Tuning a nanobody against an HTH cro/C1-type domain-containing protein

The target is an HTH cro/C1-type domain-containing protein.

Target sequence: MPVLKTRIHELRKERKMQQSALAELVGVRRETIGNLENGKYNPSLKLAMDIAKVFGKPVEYIFQFEEEEK

Starting nanobody, numbered sequentially along the chain: EVQLLESGGGEVQPGGSLRLSCAASGFTFSDSFMSWYRQAPGKQREWVSVINDKGVAAYAESVKGRFTISRDNAKNTLYLQMSSLRAEDTAVYYCAKGAVSYFSLSFDSFYYWGQGTLVTVKP

The predicted pose of the binder on its target:
């Protein structure tokens, strides 16, 4: 299964934004943001688009899938 | 066509207050996430605040507790109430709309920007 890579941590740190603040802006639990940053789950389309709206960056700039090497 | 027009900038003394406005047209304002950015001369544009479509807001640490973002969806207007202003708050302030489209060939997800309004905090 492809591994999700994100720039959420980088973009959030540039703004000094806490995970909980981003979670509230996009309507999820803070834990969900943490899991996204660690590549542990794939966001819904709606969630990905809302995160992109927060940061003003293309969805594909923020989220990329890479094949897991085995 | 998305249009954003900022107003309300001016000169103030340290510790003073200003309220910036951004008149918006050309899109469904109530569904949008709206942001304020600022740019001091010779510096990169920096994020100040964002407000989502439900009124939930976040702030850059440097302005937290001093600035309040708000929106009036009936007037298609975004606001930034600035208080306890400091010299480092001197900048051109820009209203911004983030847009993202999976279907855009150009991937034009970038903020639509106004022309800016200058805020000067005198030393």
């Amino acid at each position: 299964m492809p591994v999700l890579k994100t720039r959420i941590h980088e973009l959030r740190k540039e703004r000094k934004m806490q995970q909980s603040a981003l979670a509230e802006l996009v309507g999820v639990r803070r834990e969900t943001i943490g899991n996204l940053e660690n590549g542990k789950y794939n966001p819904s389309l709606k969630l990905a688009m809302d995160i992109a709206k927060v940061f003003g960056k293309p969805v594909e700039y923020i989220f990329q899938f890479e094949e897991e090497e085995k | 066509e998305v249009q954003l027009l900022e107003s309300g900038g001016g000169e103030v003394q340290p510790g003073g207050s200003l309220r910036l406005s951004c008149a918006a047209s050309g899109f469904t304002f109530s569904d949008s996430f709206m942001s304020w950015y600022r740019q001091a001369p010779g510096k990169q544009r920096e994020w100040v605040s964002v407000i989502n479509d439900k009124g939930v807001a976040a702030y850059a640490e440097s302005v937290k507790g001093r600035f309040t973002i708000s929106r009036d969806n009936a007037k298609n207007t975004l606001y930034l109430q600035m208080s306890s202003l400091r010299a480092e708050d001197t900048a051109v302030y820009y209203c911004a709309k983030g847009a993202v489209s999976y279907f855009s060939l150009s991937f034009d997800s970038f903020y639509y920007w106004g022309q800016g309004t200058l805020v000067t905090v005198k030393p």

All structures and binding outcomes here are computed predictions, not measurements.

The first mutant, Asn52→Pro in the binder's CDR2, is predicted to reduce affinity sharply. In the parent, Asn52 rests against the target's Leu25 and hydrogen-bonds to its backbone. With proline, no reliable bound arrangement emerges. Proline cannot donate a hydrogen bond and also constrains the loop, and either could explain the loss. The starting design remains the parent.

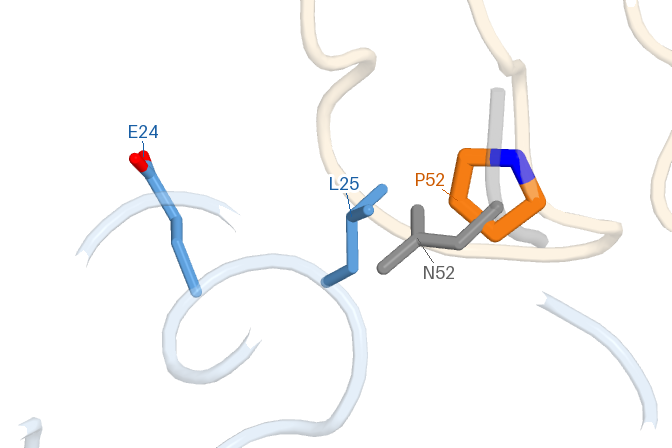
Asn52→Pro beside target Glu24 and Leu25, with the old side chain in gray, the new one in orange and target residues in blue. Throughout, dashed lines are the polar contacts of just the one model drawn; only those that persist from model to model count as bonds in the text.

With Phe33→Asp/Tyr102→Thr/Phe110→Arg, the binder is expected to hold the target far more loosely. Phe33 in CDR1 normally lies against target Asp50, Lys53 and Val54. In CDR3, Tyr102 meets target Leu45, Met49 and Val59, while Phe110 covers target Pro58. The mutant cannot be placed with confidence. Trading three rings for polar or charged groups probably strips away nonpolar packing, though the blame cannot be apportioned.

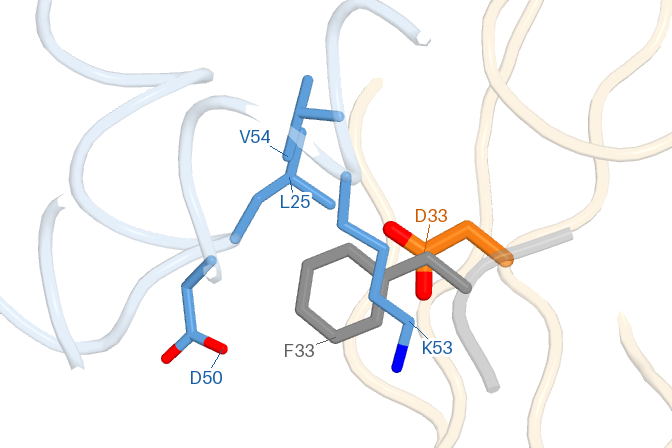
Phe33→Asp with target Leu25, Asp50, Lys53 and Val54.

For Asn52→Leu/Ser109→Met, predicted binding goes down steeply, again without a dependable pose. Leucine is close to asparagine in size, but its side chain cannot bond to the backbone of target Leu25. Ser109 in CDR3 has no consistent target contact in the parent, yet a bulkier methionine there could also contribute.

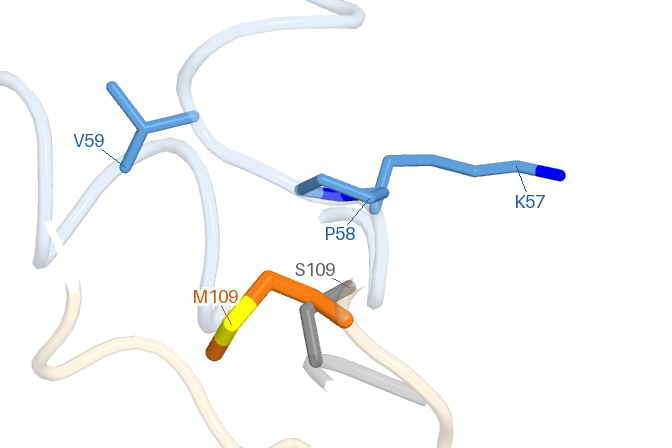
Ser109→Met near target Lys57, Pro58 and Val59, with the mutant overlaid on the parent's pose.

Ala58→Leu/Ser109→Met/Phe110→Tyr lowers modelled binding. The binder's Ala58, in CDR2, only grazes target Met17, Ala21 and Leu25, and Phe110 sits on target Pro58. All three substitutions add bulk, so crowding is plausible, but the mutant's pose is too uncertain to show it.

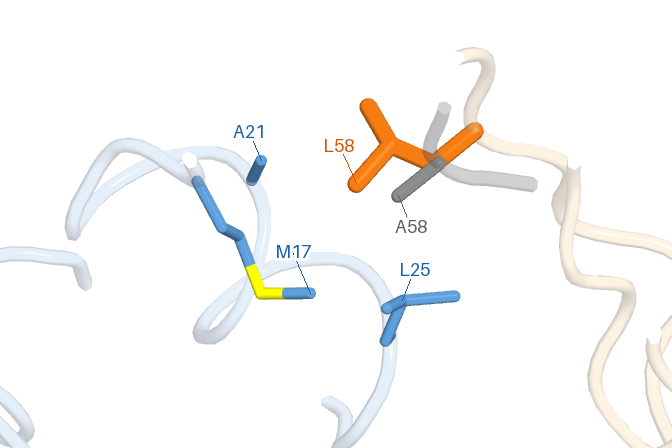
Ala58→Leu with target Met17, Ala21 and Leu25.

Once Ser101→Lys/Phe110→Thr is introduced into CDR3, binding is expected to increase. Position 101 makes no lasting contact before or after. Thr110 keeps the contact with target Pro58, adds packing on Lys57 and hydrogen-bonds to the backbones of Gly56 and Lys57, including a backbone-to-backbone link with Gly56. The binder's Phe107 also gains a backbone hydrogen bond to target Lys57, although Asn52 and Tyr102 lose their packing on target Leu25 and Val59, respectively. A small polar residue may let the loop settle closer, but neither substitution is tested alone. This mutant becomes the parent.

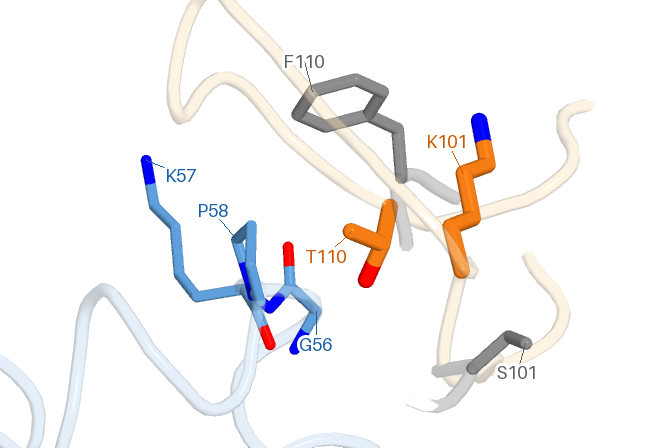
Phe110→Thr and Ser101→Lys with target Gly56, Lys57 and Pro58.

Gly98→Gln/Thr110→Tyr, both in CDR3, is predicted to be affinity-reducing. Where glycine just brushes target Lys53, glutamine packs against it and bonds to its backbone. Tyr110 lies across target Gly56, Lys57 and Pro58 but lacks threonine's hydrogen bonds. The binder also loses Phe107's bond to target Lys57 and Val100's contact with target Met49. These losses appear to outweigh what glutamine adds.

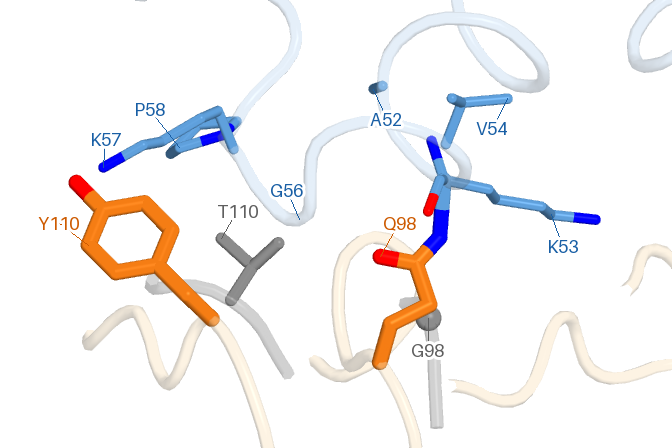
Thr110→Tyr and Gly98→Gln with target Lys53, Gly56, Lys57 and Pro58.

The Val100→Gly/Ser109→Arg mutant is modelled as binding much more loosely. Val100 in CDR3 nestles against target Met49 and Lys53, whereas glycine hardly reaches Lys53. Arg109 finds no stable partner in place of serine's light touch on target Gly56 and Lys57. The binder's Tyr111 gains a bond to the backbone of target Phe55, but Thr110's bonds to target Gly56 and Phe107's to target Lys57 disappear, suggesting that the loop sits less well.

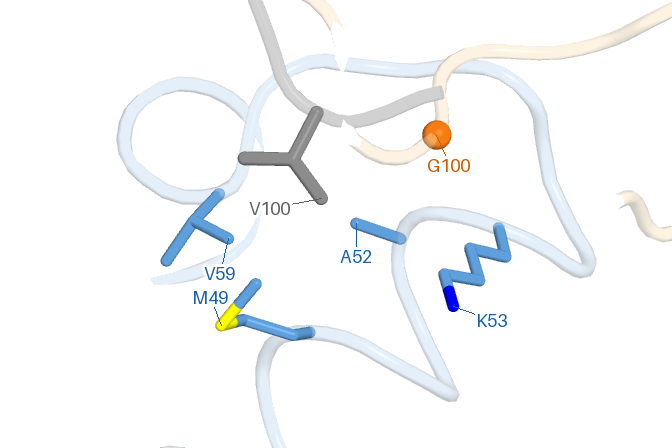
Val100→Gly with target Met49, Ala52, Lys53 and Val59.

With Asn52→Tyr, computed binding falls a long way. The parent's hydrogen bond to the backbone of target Leu25 gives way to a complex with no trustworthy pose. Together with the proline and leucine mutants, this suggests that the site suits a compact hydrogen-bonding side chain.

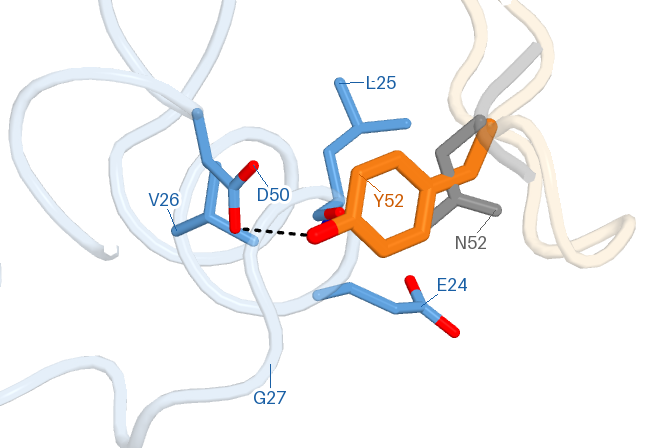
Asn52→Tyr with target Glu24, Leu25, Val26, Gly27 and Asp50.

Tyr111→Glu, in CDR3, lowers predicted binding. Tyrosine lies against target Phe55 and Gly56 and bonds to the backbone of Val54, while glutamate retains only the Gly56 contact. Nearby, the binder's Thr110 lets go of target Lys57, and Val100 of target Met49. A flexible, charged side chain is probably a poor substitute for a flat ring here.

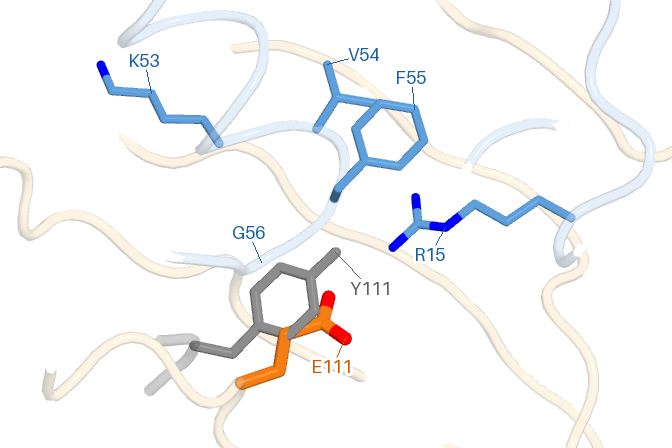
Tyr111→Glu with target Val54, Phe55 and Gly56.

When Ala57→Val/Phe107→Val/Tyr111→Thr is introduced, binding is expected to decrease. In CDR2, position 57 skims target Leu25 with either side chain. Val107 loses phenylalanine's packing on target Tyr61 and its backbone bond to Lys57, and Thr111 keeps only a faint contact with target Gly56. The binder's Asn52 and Tyr102 recover some packing, but Val100 leaves target Met49 and Thr110 loses part of its hydrogen bonding. Shrinking the two aromatic residues is the likeliest cause.

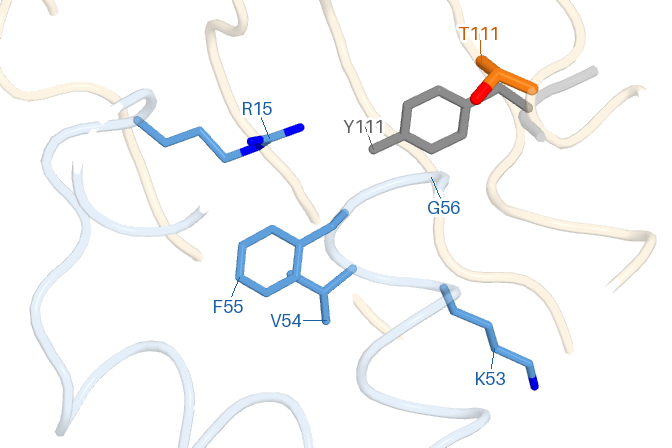
Tyr111→Thr with target Val54, Phe55 and Gly56.

Tyr111→Phe is predicted to enhance affinity. Removing the hydroxyl costs the bond to the backbone of target Val54, but the ring stays on Phe55 and Gly56. The ring therefore seems to be what matters. The contacts alone do not explain the gain, though the hydroxyl may cost more to pull out of water than its bond repays. Phe111 is carried forward in the new parent.

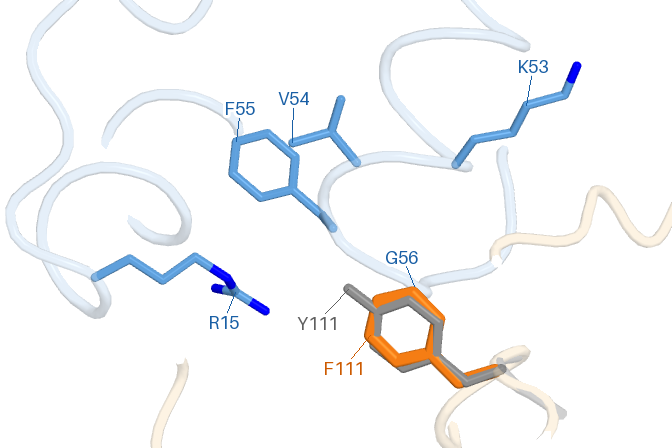
Tyr111→Phe with target Val54, Phe55 and Gly56.

With Ser109→Val, the modelled binder grips the target far more loosely. In this parent, Ser109 hydrogen-bonds to the backbone of target Gly56, and valine trades that for packing on Pro58. The binder's Thr110 also loses its backbone-to-backbone bond with target Gly56, and Val100 comes away from target Met49 and Lys53. Serine's small size and polarity may help seat the whole loop.

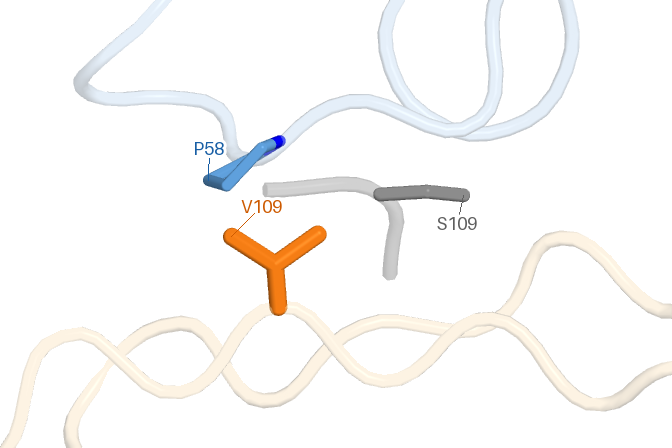
Ser109→Val beside target Pro58, with the parent overlaid on the mutant's pose.

For Ser104→Pro/Phe107→Arg, both in CDR3, predicted binding stays about where it is. Ser104 rests on target Pro58, whereas proline only brushes Glu60. Arg107 gives up phenylalanine's contact with target Glu60, keeps Tyr61 and makes a backbone hydrogen bond to Lys57. Gains and losses may cancel, and the parent is retained.

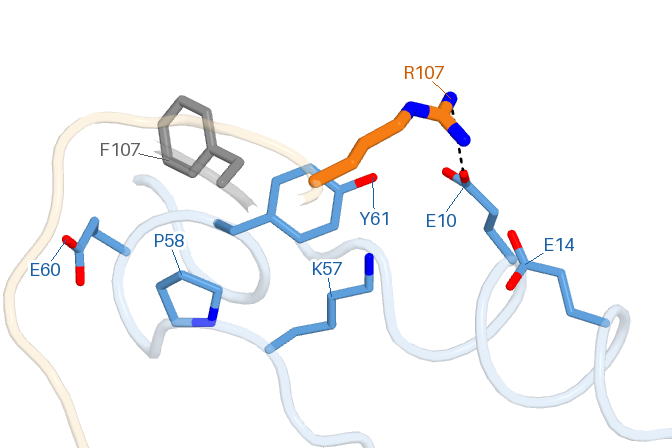
Phe107→Arg with target Lys57, Pro58, Glu60 and Tyr61.

Gly98→Thr/Ala99→Thr greatly lowers computed binding. These small residues at the start of CDR3 lightly touch target Lys53, with Ala99 also near target Ala52. Thr98 presses against target Lys53, Thr99 has no regular partner, and the binder shifts. Val100 loses target Lys53, Phe107 loses target Tyr61, and Thr110 loses its backbone pairing with target Gly56. The base of the loop may lack room for the extra bulk.

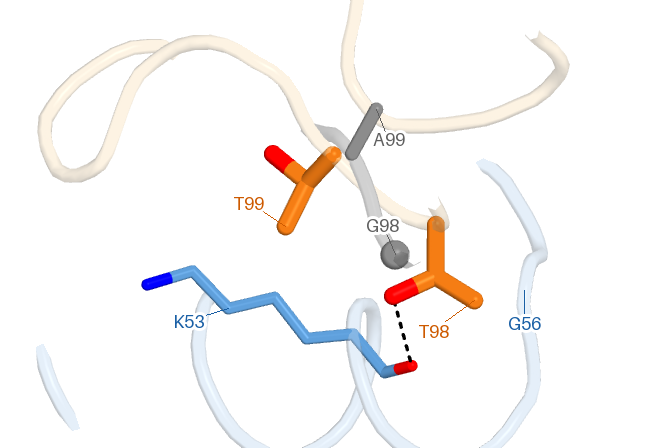
Gly98→Thr and Ala99→Thr with target Lys53 and Gly56.

Once Tyr102→Phe/Phe103→Tyr/Phe107→Arg is in place, binding is expected to increase. Tyr102 makes only glancing contact with target Met49 in this parent, but Phe102 settles against Leu45, Met49 and Val59 and pairs its backbone with that of Glu60. Tyr103 packs on target Glu60, where Phe103 has no firm contact, and Arg107 keeps target Tyr61 while leaving Glu60. The binder's Lys101 gains a backbone-to-backbone bond with target Val59, and Thr110 adds packing on target Gly56. A ring without a hydroxyl plausibly suits the nonpolar patch, but the three substitutions share the credit. All are kept in the new parent.

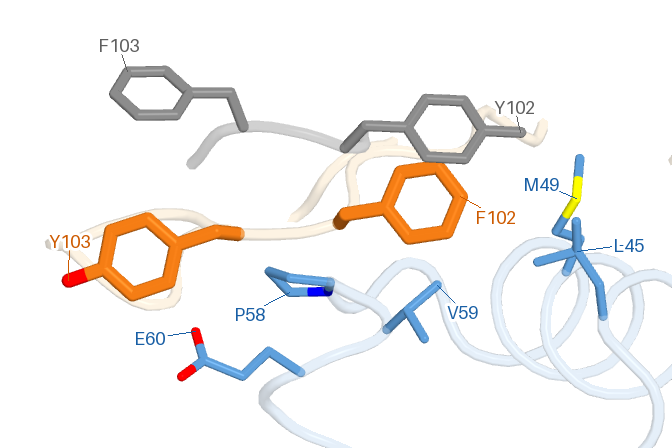
Tyr102→Phe and Phe103→Tyr with target Leu45, Met49, Pro58, Val59 and Glu60.

Phe111→Val is predicted to be strongly affinity-reducing. Valine still touches target Gly56 but no longer Phe55, and the binder's Thr110 loses its packing on target Gly56. Being hydrophobic is apparently not enough at position 111 without the reach of a ring.

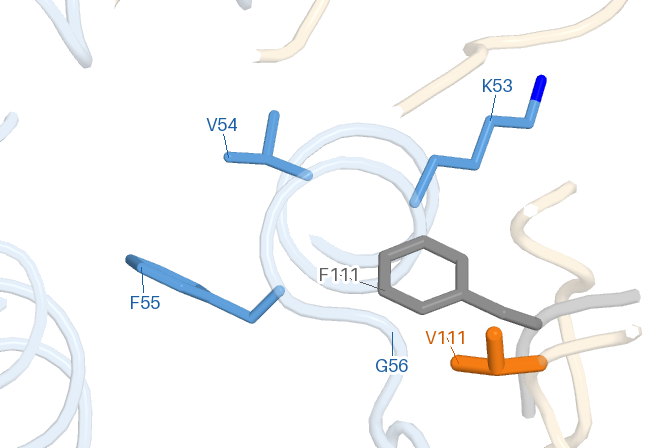
Phe111→Val with target Lys53, Val54, Phe55 and Gly56.

The best design overall carries Ser101→Lys/Tyr102→Phe/Phe103→Tyr/Phe107→Arg/Phe110→Thr/Tyr111→Phe. It is predicted to bind far better than the starting nanobody, and its interface is modelled with confidence.

Final sequence: EVQLLESGGGEVQPGGSLRLSCAASGFTFSDSFMSWYRQAPGKQREWVSVINDKGVAAYAESVKGRFTISRDNAKNTLYLQMSSLRAEDTAVYYCAKGAVKFYSLSRDSTFYWGQGTLVTVKP

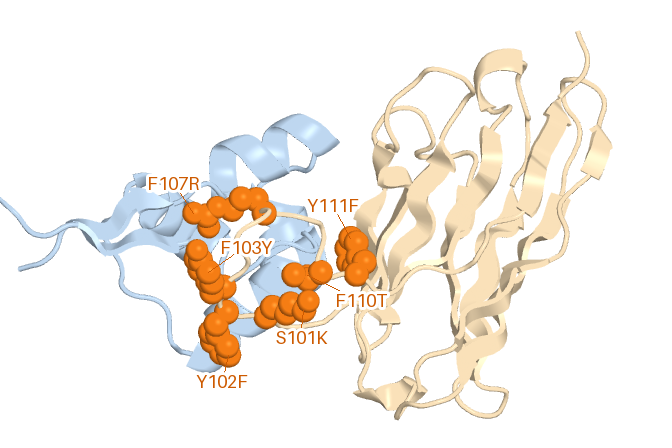
The whole final complex, with the target in pale blue, the binder in pale orange and side chains that differ from the start as orange spheres.

Against this target, the predictions favor a CDR3 that hydrogen-bonds along the target's backbone from Gly56 to Glu60, supported by nonpolar packing. That means small polar residues at binder positions 109 and 110, here serine and threonine, and an aromatic ring at 111, preferably phenylalanine, against target Phe55 and Gly56. The binder's Val100 and Phe102 cover the patch around target Met49, while Tyr103 and Arg107 meet target Glu60 and Tyr61. Support for these four, and for Thr110, comes only from combined substitutions.

Outside CDR3, the predictions favor keeping Asn52 for its bond to the backbone of target Leu25. The best design also retains Phe33 against target Asp50, Lys53 and Val54, the framework's Tyr37 and Trp47 at target Arg15, and Val50 and Val56 at target Leu25, though none of these is tested individually. The changes to avoid, as modelled, are replacing Asn52, adding bulk around binder positions 98, 99, 109 and 110, and stripping away the side chain at 100 or the ring at 111. A new local contact seems a poor trade if it disturbs the loop's backbone pairing with the target.